Researcher: A lysine sits midway along the target's last helix, with other charged residues a turn away on either side. The target is a Mu-like prophage FluMu N-terminal domain-containing protein from bacterium ADurb.Bin236, possibly just one domain of it.

Its sequence is: MIKIRNLTPGILHIPAAKLRLQGNAVTGVPEITPEIKKQIDAGRIAVVTDEEAAKAPAPKLPAPPADYQKLDEADAIEFVEDATDPKVIQTILQTEQRGSVIKALKERLKEIGDARK

The starting antibody Fv is: VH: EVQLAESGGGLVQPGGSLRLSCAASGFTLSDYFMHWVRQVTGNGLEWVSTILTKGRIDYSDSVKGRFTVSRENAKNALFLQINGLRAGDTAVYYCAREPDPDIGEEGLWGRGTLVTVSS VL: DIQMTQSPSSLSASLGDRVTITCRASQTVNYFLNWYQQKPGKAPKLLIYGASKLDIGVPSRFSGSGSGTDFTLTISSLQPEDFATYYCQQDNVLGPWTFGQGTRLEIK

Predicted complex (target, then binder):
Amino acid sequence: MIKIRNLTPGILHIPAAKLRLQGNAVTGVPEITPEIKKQIDAGRIAVVTDEEAAKAPAPKLPAPPADYQKLDEADAIEFVEDATDPKVIQTILQTEQRGSVIKALKERLKEIGDARK
Amino acid sequence: EVQLAESGGGLVQPGGSLRLSCAASGFTLSDYFMHWVRQVTGNGLEWVSTILTKGRIDYSDSVKGRFTVSRENAKNALFLQINGLRAGDTAVYYCAREPDPDIGEEGLWGRGTLVTVSS
Amino acid sequence: DIQMTQSPSSLSASLGDRVTITCRASQTVNYFLNWYQQKPGKAPKLLIYGASKLDIGVPSRFSGSGSGTDFTLTISSLQPEDFATYYCQQDNVLGPWTFGQGTRLEIK
Repeated sequence: MIKIRNLTPGILHIPAAKLRLQGNAVTGVPEITPEIKKQIDAGRIAVVTDEEAAKAPAPKLPAPPADYQKLDEADAIEFVEDATDPKVIQTILQTEQRGSVIKALKERLKEIGDARK
Repeated sequence: EVQLAESGGGLVQPGGSLRLSCAASGFTLSDYFMHWVRQVTGNGLEWVSTILTKGRIDYSDSVKGRFTVSRENAKNALFLQINGLRAGDTAVYYCAREPDPDIGEEGLWGRGTLVTVSS
Repeated sequence: DIQMTQSPSSLSASLGDRVTITCRASQTVNYFLNWYQQKPGKAPKLLIYGASKLDIGVPSRFSGSGSGTDFTLTISSLQPEDFATYYCQQDNVLGPWTFGQGTRLEIK
């Protein structure tokens, strides 16, 4: 397993590599694919040693997904209704200003909270 | 024009029941998250329950099983059925609307209705 | 439940003073923190939501700051109508809503 760190404050999503990595988080991958290498070359991902990974601070709340901010109200609500990670929802709530989307975010958090209890 | 008005409070004995009402005017109640909050005289505020726009209802642990929220859209009203009343339930009960930042609407509270539980 | 502790419990101040009230949560509430003003015999009035955003019609002398567990309400120049009790309230959707015990602000 090769360990990599997301060097950006936001969620890094690489669909072709099936990778969704919170800001500053470390994860293991079996190999450096061409898609991952593009992110390394761009300075958004670093390969880290086990010692470097162990010294990383605990991941903070992730930044909002980059594509989320481009969504209109209806598309944002659809994204929120499919969300499963409460930390992503809480991150979006920090900056979301559209009242209908805020309501959907809060209702979705409650739904996720019930499923986990 | 935009108002909430609570009613149904009064004096009851322990173990008794009351049905509190919250009538909304000037807005559609079901478009907002609505809350019940109570306050013991001279003391702080205590959240009681919330009803979300899709109809999910949450209760505080102190009232679960004894209190029931309902919403009647035809009446534009929120209700709180309070059963098994105890001395600790004595308070002014407020209904409150969560603000909607999209349309610049302020947080809105009713004037409250007093529930007194005495033996 | 998340406990909210306000400080001070009461204070006396003069017109024109800068007043600071603090609120501490027992667990992180991120920025989901509201401030209310309440006068005797009246319902609470929302002042600040989202830790720092003023509700409609709230004077600009009111401000809120903080995130996580530590929050501050500031009144930059105290006016006669500001003598009231102030409450913080956490709005962390994953848990029950809780209020601070209140801070009574009195005229000196």

Modeller: That lysine is K106. Numbering is sequential along each chain; binder residues are marked heavy or light, and the rest are the target's. All structures and binding outcomes here are computed, not measured. Each step modifies the incumbent, the best design so far.

Researcher: How does heavy F33K/D102Y, in CDR-H1 and CDR-H3, stack up against the starting design?

Modeller: Behind it in predicted binding. The swaps trade an aromatic ring for a positive charge and an acid for a ring. Neither design has a reliable pose, so contacts cannot explain the decline.

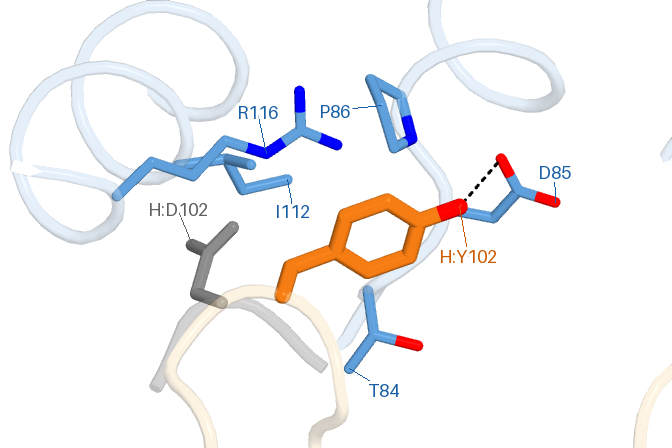
Heavy D102Y near target P86, I112 and R116, with the old binder laid onto the new pose, the old side chain gray, the new one orange and target residues blue. Throughout, dashed lines are the polar contacts of just the one model drawn; some don't hold up in repeat predictions, and the text doesn't count them.

Researcher: Does light Y31A/D91E, in CDR-L1 and CDR-L3, make the binder stickier?

Modeller: No, it is predicted to be about equally sticky. Removing a ring and lengthening an acid leaves the placement uncertain, and the starting design stays.

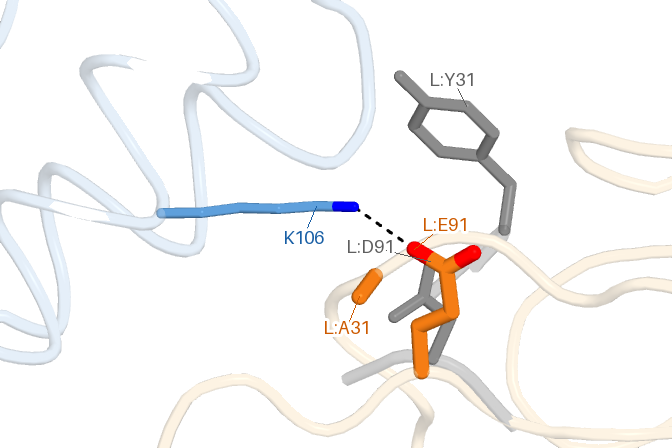
Light Y31A/D91E near target K106, with the old binder laid onto the new pose.

Researcher: Is heavy L52E/R56S/E98K with light L94H better, worse or the same?

Modeller: Worse, by prediction. CDR-H2 becomes more negative, CDR-H3 has a charge reversed, and CDR-L3 loses a leucine. Without a trustworthy pose, the cause is unclear.

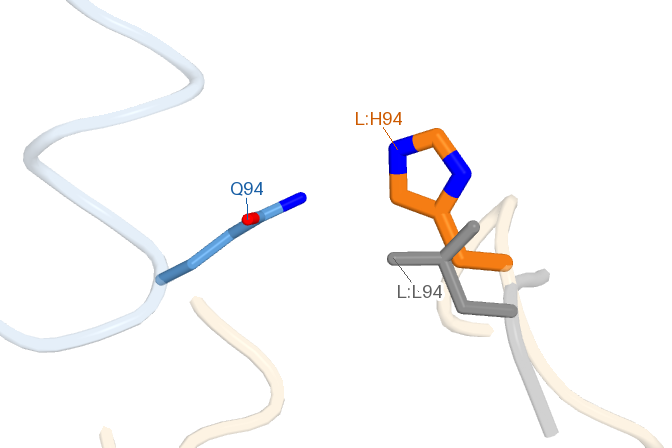
Light L94H near target Q94, with the old binder laid onto the new pose.

Researcher: Would heavy T53P/R56E, both in CDR-H2, be worth keeping?

Modeller: No, modelled binding declines. Proline restricts the backbone and removes hydrogen-bond donors, while glutamate reverses a charge. Either could matter, but the docking remains too uncertain to tell.

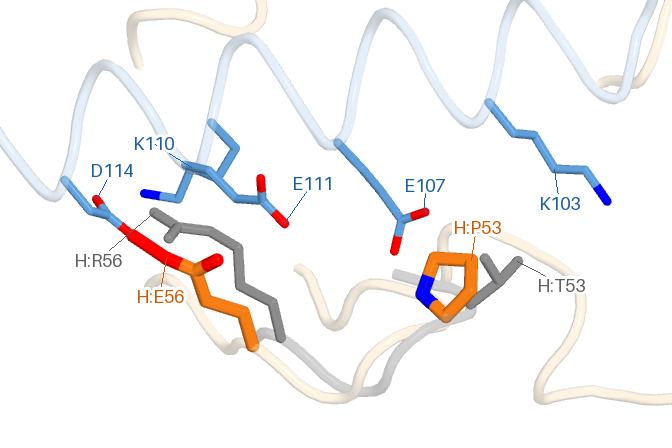
Heavy T53P/R56E with target K103, E107, K110, E111 and D114.

Researcher: Does heavy I57T with light N92Y improve binding?

Modeller: Yes, the prediction improves, and this becomes the incumbent. A credible pose appears, with heavy T57 in CDR-H2 grazing K110 and light Y92 in CDR-L3 brushing Q90 and K106. Such faint contacts hardly explain the gain, and neither swap can be credited alone.

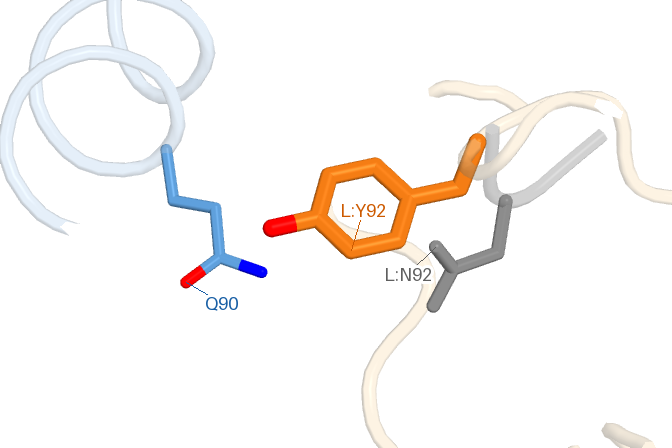
Light N92Y near target Q90, with the old binder laid onto the new pose.

Researcher: How does heavy K54N/R56K/D58G with light N30Y stack up against the incumbent?

Modeller: Behind it in the predictions, with no dependable pose. In the incumbent's CDR-H2, heavy K54 rests on E107 and bonds to it through its backbone, heavy R56 salt-bridges D114, and heavy D58 salt-bridges K110. Light N30, in CDR-L1, lies against Q94. Disturbing CDR-H2's match to the helix's charges is a plausible cause.

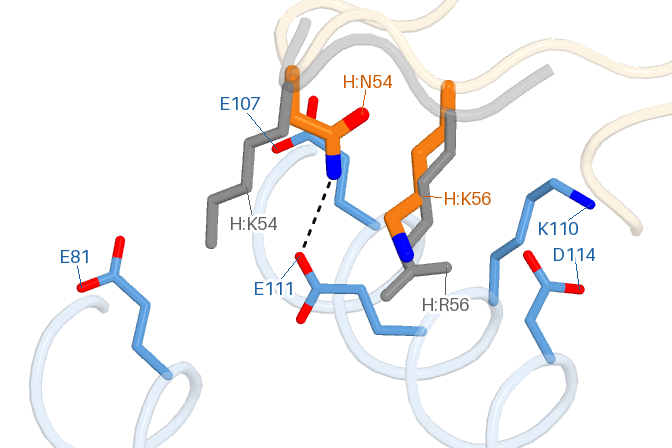
Heavy K54N/R56K with target E81, E107, K110, E111 and D114.

Researcher: Does light Y31R alone make the binder stickier?

Modeller: Yes, stickier as modelled, and it is carried forward. The tyrosine hydrogen-bonds to the backbone of E96, whereas the arginine reaches the backbones of target L93, Q94 and E96. A helix ends here, exposing carbonyl oxygens that probably welcome a positive side chain. Elsewhere, heavy P101 settles against G99 and heavy F33 leaves K106.

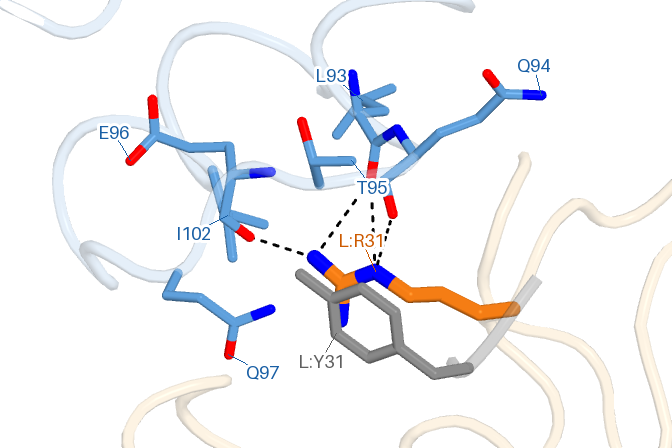
Light Y31R with target L93, Q94, T95, E96, Q97 and I102.

Researcher: Is heavy F33H/K54D/D58K with light L94F better, worse or the same?

Modeller: Far worse in the prediction, and the pose becomes unreliable. In the incumbent, heavy F33 lies on K103 and E107, and light L94 on K106. Heavy K54 pairs with E111 and heavy D58 with K110, so reversing both charges would set like against like. That repulsion is a likely contributor, though it is not isolated.

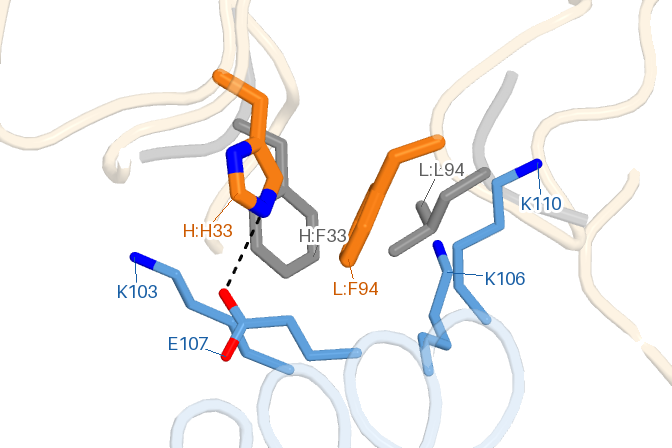
Heavy F33H and light L94F with target K103, K106, E107 and K110.

Researcher: Would heavy L52A/K54R/R56K with light L94R be worth keeping?

Modeller: No, computed binding declines. Heavy R54 forms salt bridges with E81, E107 and E111, and light R94 trades contact with K106 for a bridge to E107. However, heavy A52 loses the leucine's packing on E107 and K110, heavy K56 gives up the D114 bridge, and heavy D58 no longer rests on K110. The new ion pairs apparently cannot repay those losses.

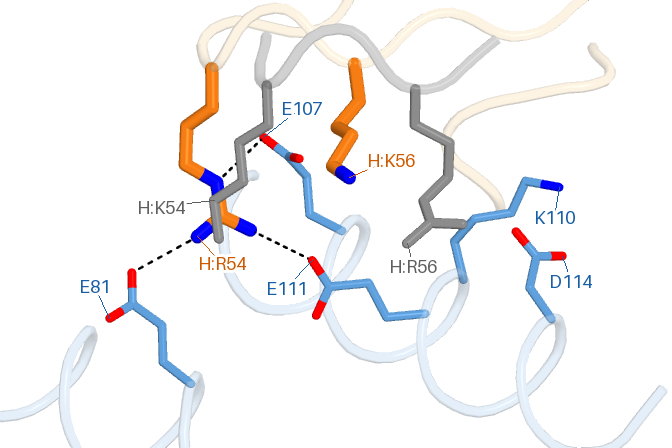
Heavy K54R/R56K with target E81, E107, K110, E111 and D114.

Researcher: Does heavy D102S with light Y92N improve binding?

Modeller: No, it makes predicted binding worse. Heavy D102 sits against G99 and hydrogen-bonds to its backbone, while the shorter serine only skims R98 and G99. Light N92 loses even the tyrosine's faint contacts. Packing shifts elsewhere too, so the cost cannot be assigned to one swap.

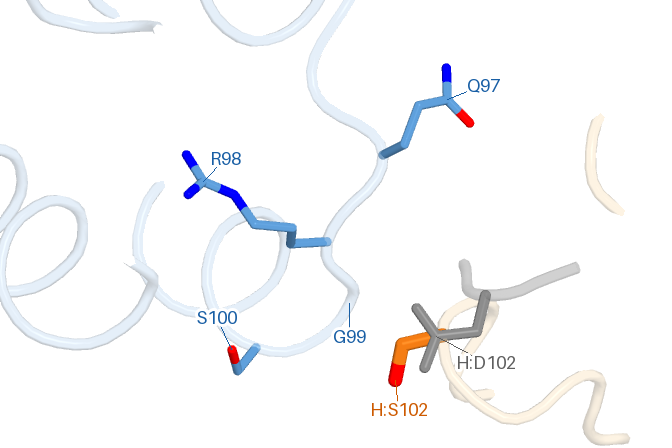
Heavy D102S with target Q97, R98, G99 and S100.

Researcher: How does light R31K stack up against the incumbent?

Modeller: Roughly level in predicted binding, so arginine stays. Lysine keeps only the backbone bond to E96, and heavy K54 loses its bridge to E111. Since tyrosine also bonds to E96, a long, positive side chain may matter more here than the additional hydrogen bonds.

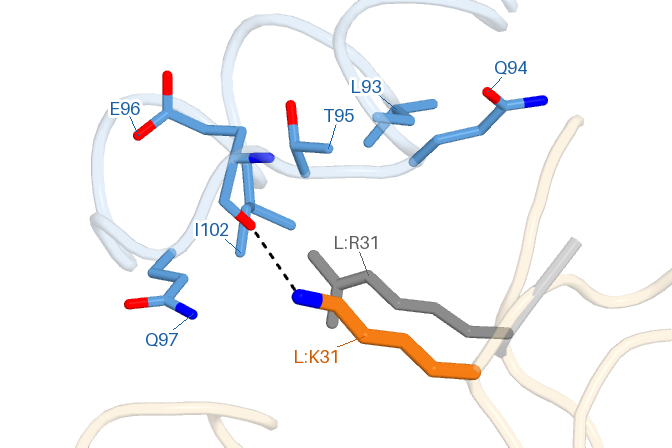
Light R31K with target L93, Q94, T95, E96, Q97 and I102.

Researcher: Does heavy D100W, in CDR-H3, make the binder stickier?

Modeller: No, about equally sticky in the model, so aspartate stays. Its salt bridge with K103 gives way to tryptophan packing on G99, I102 and K103, while heavy P101 comes off G99. The added surface seems to roughly offset what is lost.

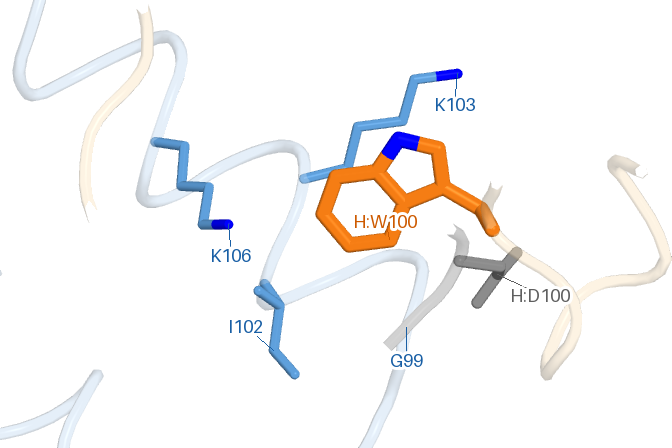
Heavy D100W with target G99, I102, K103 and K106.

Researcher: Is heavy E106S with light L94T better, worse or the same?

Modeller: Better, by prediction, and both are kept. Heavy position 106, in CDR-H3, makes no lasting target contact as either residue. Light T94 rests on target K106 as the leucine does, and heavy F33 regains contact with that lysine. The smaller threonine might allow a closer fit, but the contacts say little about which swap helps.

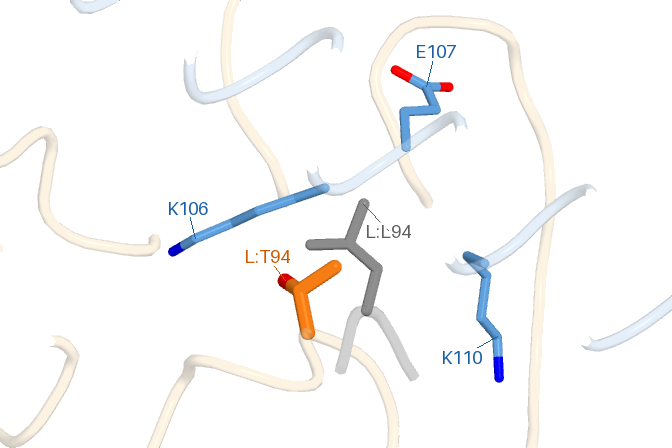
Light L94T with target K106, E107 and K110.

Researcher: Would light F32T/D91S be worth keeping?

Modeller: No, predicted binding declines sharply. Light F32, in CDR-L1, nestles against target L93, I102 and K106, whereas threonine makes no stable contact. Light S91 keeps the backbone hydrogen bond to K106 but loses the aspartate's salt bridge. Light R31 also loses its bonds to the helix end. Together, the ring and the acid appear to anchor this side of the interface.

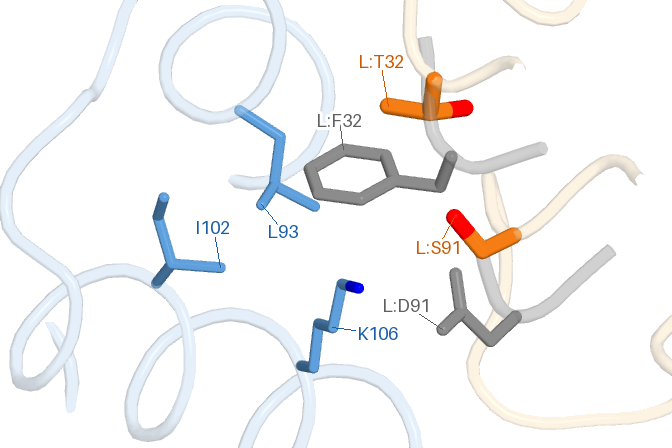
Light F32T/D91S with target L93, I102 and K106.

Researcher: Does heavy R56K/E98Y with light R31L/T94Q improve binding?

Modeller: No, it makes modelled binding far worse, and no convincing pose remains. In the incumbent, heavy R56 bridges to E111 and D114, heavy E98 pairs with K106, and light T94 leans on that same lysine. Leucine's side chain also cannot supply light R31's hydrogen bonds. Any of these changes could contribute.

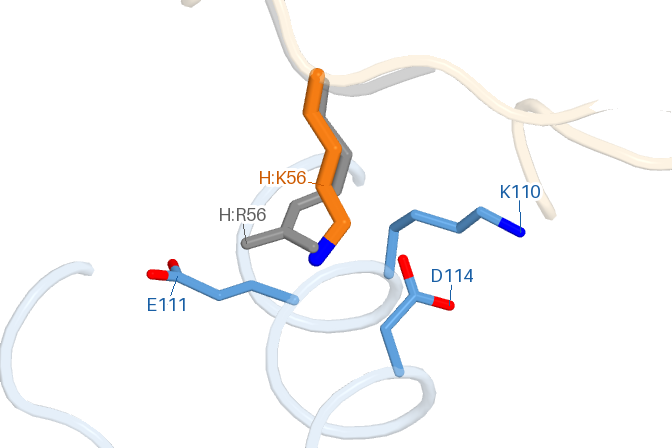
Heavy R56K near target K110, E111 and D114, with the variant laid onto the earlier design's pose.

Researcher: How does heavy F33I/D102N stack up against the incumbent?

Modeller: Behind it, as computed. Heavy F33 spans K103, K106 and E107, but isoleucine reaches only E107. Heavy D102, which lies against Q97 in this pose, becomes an asparagine that just grazes it. Heavy K54 also loses hold of E107. A flat ring probably covers the lysines' hydrocarbon stems better, though the aspartate's charge may count too.

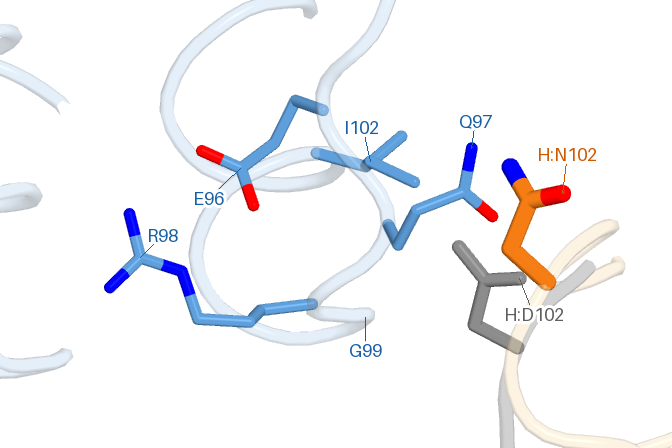
Heavy D102N with target E96, Q97, R98, G99 and I102.

Researcher: Does heavy D31S/E98D with light V93L/W97Y make the binder stickier?

Modeller: Yes, it is predicted to be stickier and becomes the incumbent. In CDR-L3, light L93 reaches Q90 and L109, where valine makes no steady contact, and light T94 also meets L109. Light Y97 brushes K106, which the tryptophan does not. Heavy S31, in CDR-H1, preserves a backbone bond to K103, while the shorter heavy D98 drops the K106 bridge. Heavy D102 gains a bond to the S100 backbone but nears the like-charged E73. Added hydrophobic packing may explain the gain, although no swap is isolated.

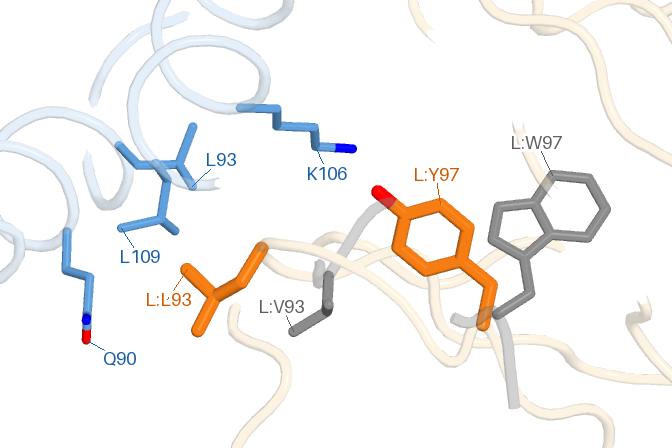
Light V93L/W97Y with target Q90, L93, K106 and L109.

Researcher: Which design comes out best overall?

Modeller: This one, carrying heavy D31S/I57T/E98D/E106S and light Y31R/N92Y/V93L/L94T/W97Y. Its predicted binding is far better than the start's, with moderate confidence in the interface.

Its sequence is: VH: EVQLAESGGGLVQPGGSLRLSCAASGFTLSSYFMHWVRQVTGNGLEWVSTILTKGRTDYSDSVKGRFTVSRENAKNALFLQINGLRAGDTAVYYCARDPDPDIGESGLWGRGTLVTVSS VL: DIQMTQSPSSLSASLGDRVTITCRASQTVNRFLNWYQQKPGKAPKLLIYGASKLDIGVPSRFSGSGSGTDFTLTISSLQPEDFATYYCQQDYLTGPYTFGQGTRLEIK

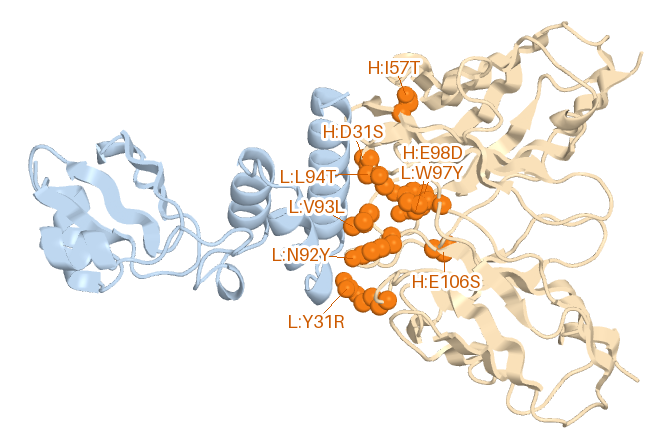
The whole final complex, with the target pale blue, the binder pale orange and side chains that differ from the start as orange spheres.

Researcher: What does this target want from a binder?

Modeller: The predictions favor aromatic rings around K106: heavy F33 across K103, K106 and E107, and light F32 against target L93 and I102. They favor a positive side chain at light 31, facing the backbone at the helix end, which is the one gain traced to a single swap. Leucine at light 93 and threonine at light 94 cover L109, though each arrives with other swaps.

In CDR-H2, they favor matching the target's charges, with heavy K54 near E81 and E107, heavy R56 at D114 and heavy D58 at K110, alongside packing from heavy L52. Aspartate is favored at light 91 beside K106, and at heavy 102 by G99 and S100. Heavy 100 accepts either an acid or a large ring.

The changes to avoid are replacing those two phenylalanines, reversing the CDR-H2 charges, and giving up close packing for extra salt bridges. Those warnings come from combined swaps, and whether any of these designs really binds remains unknown.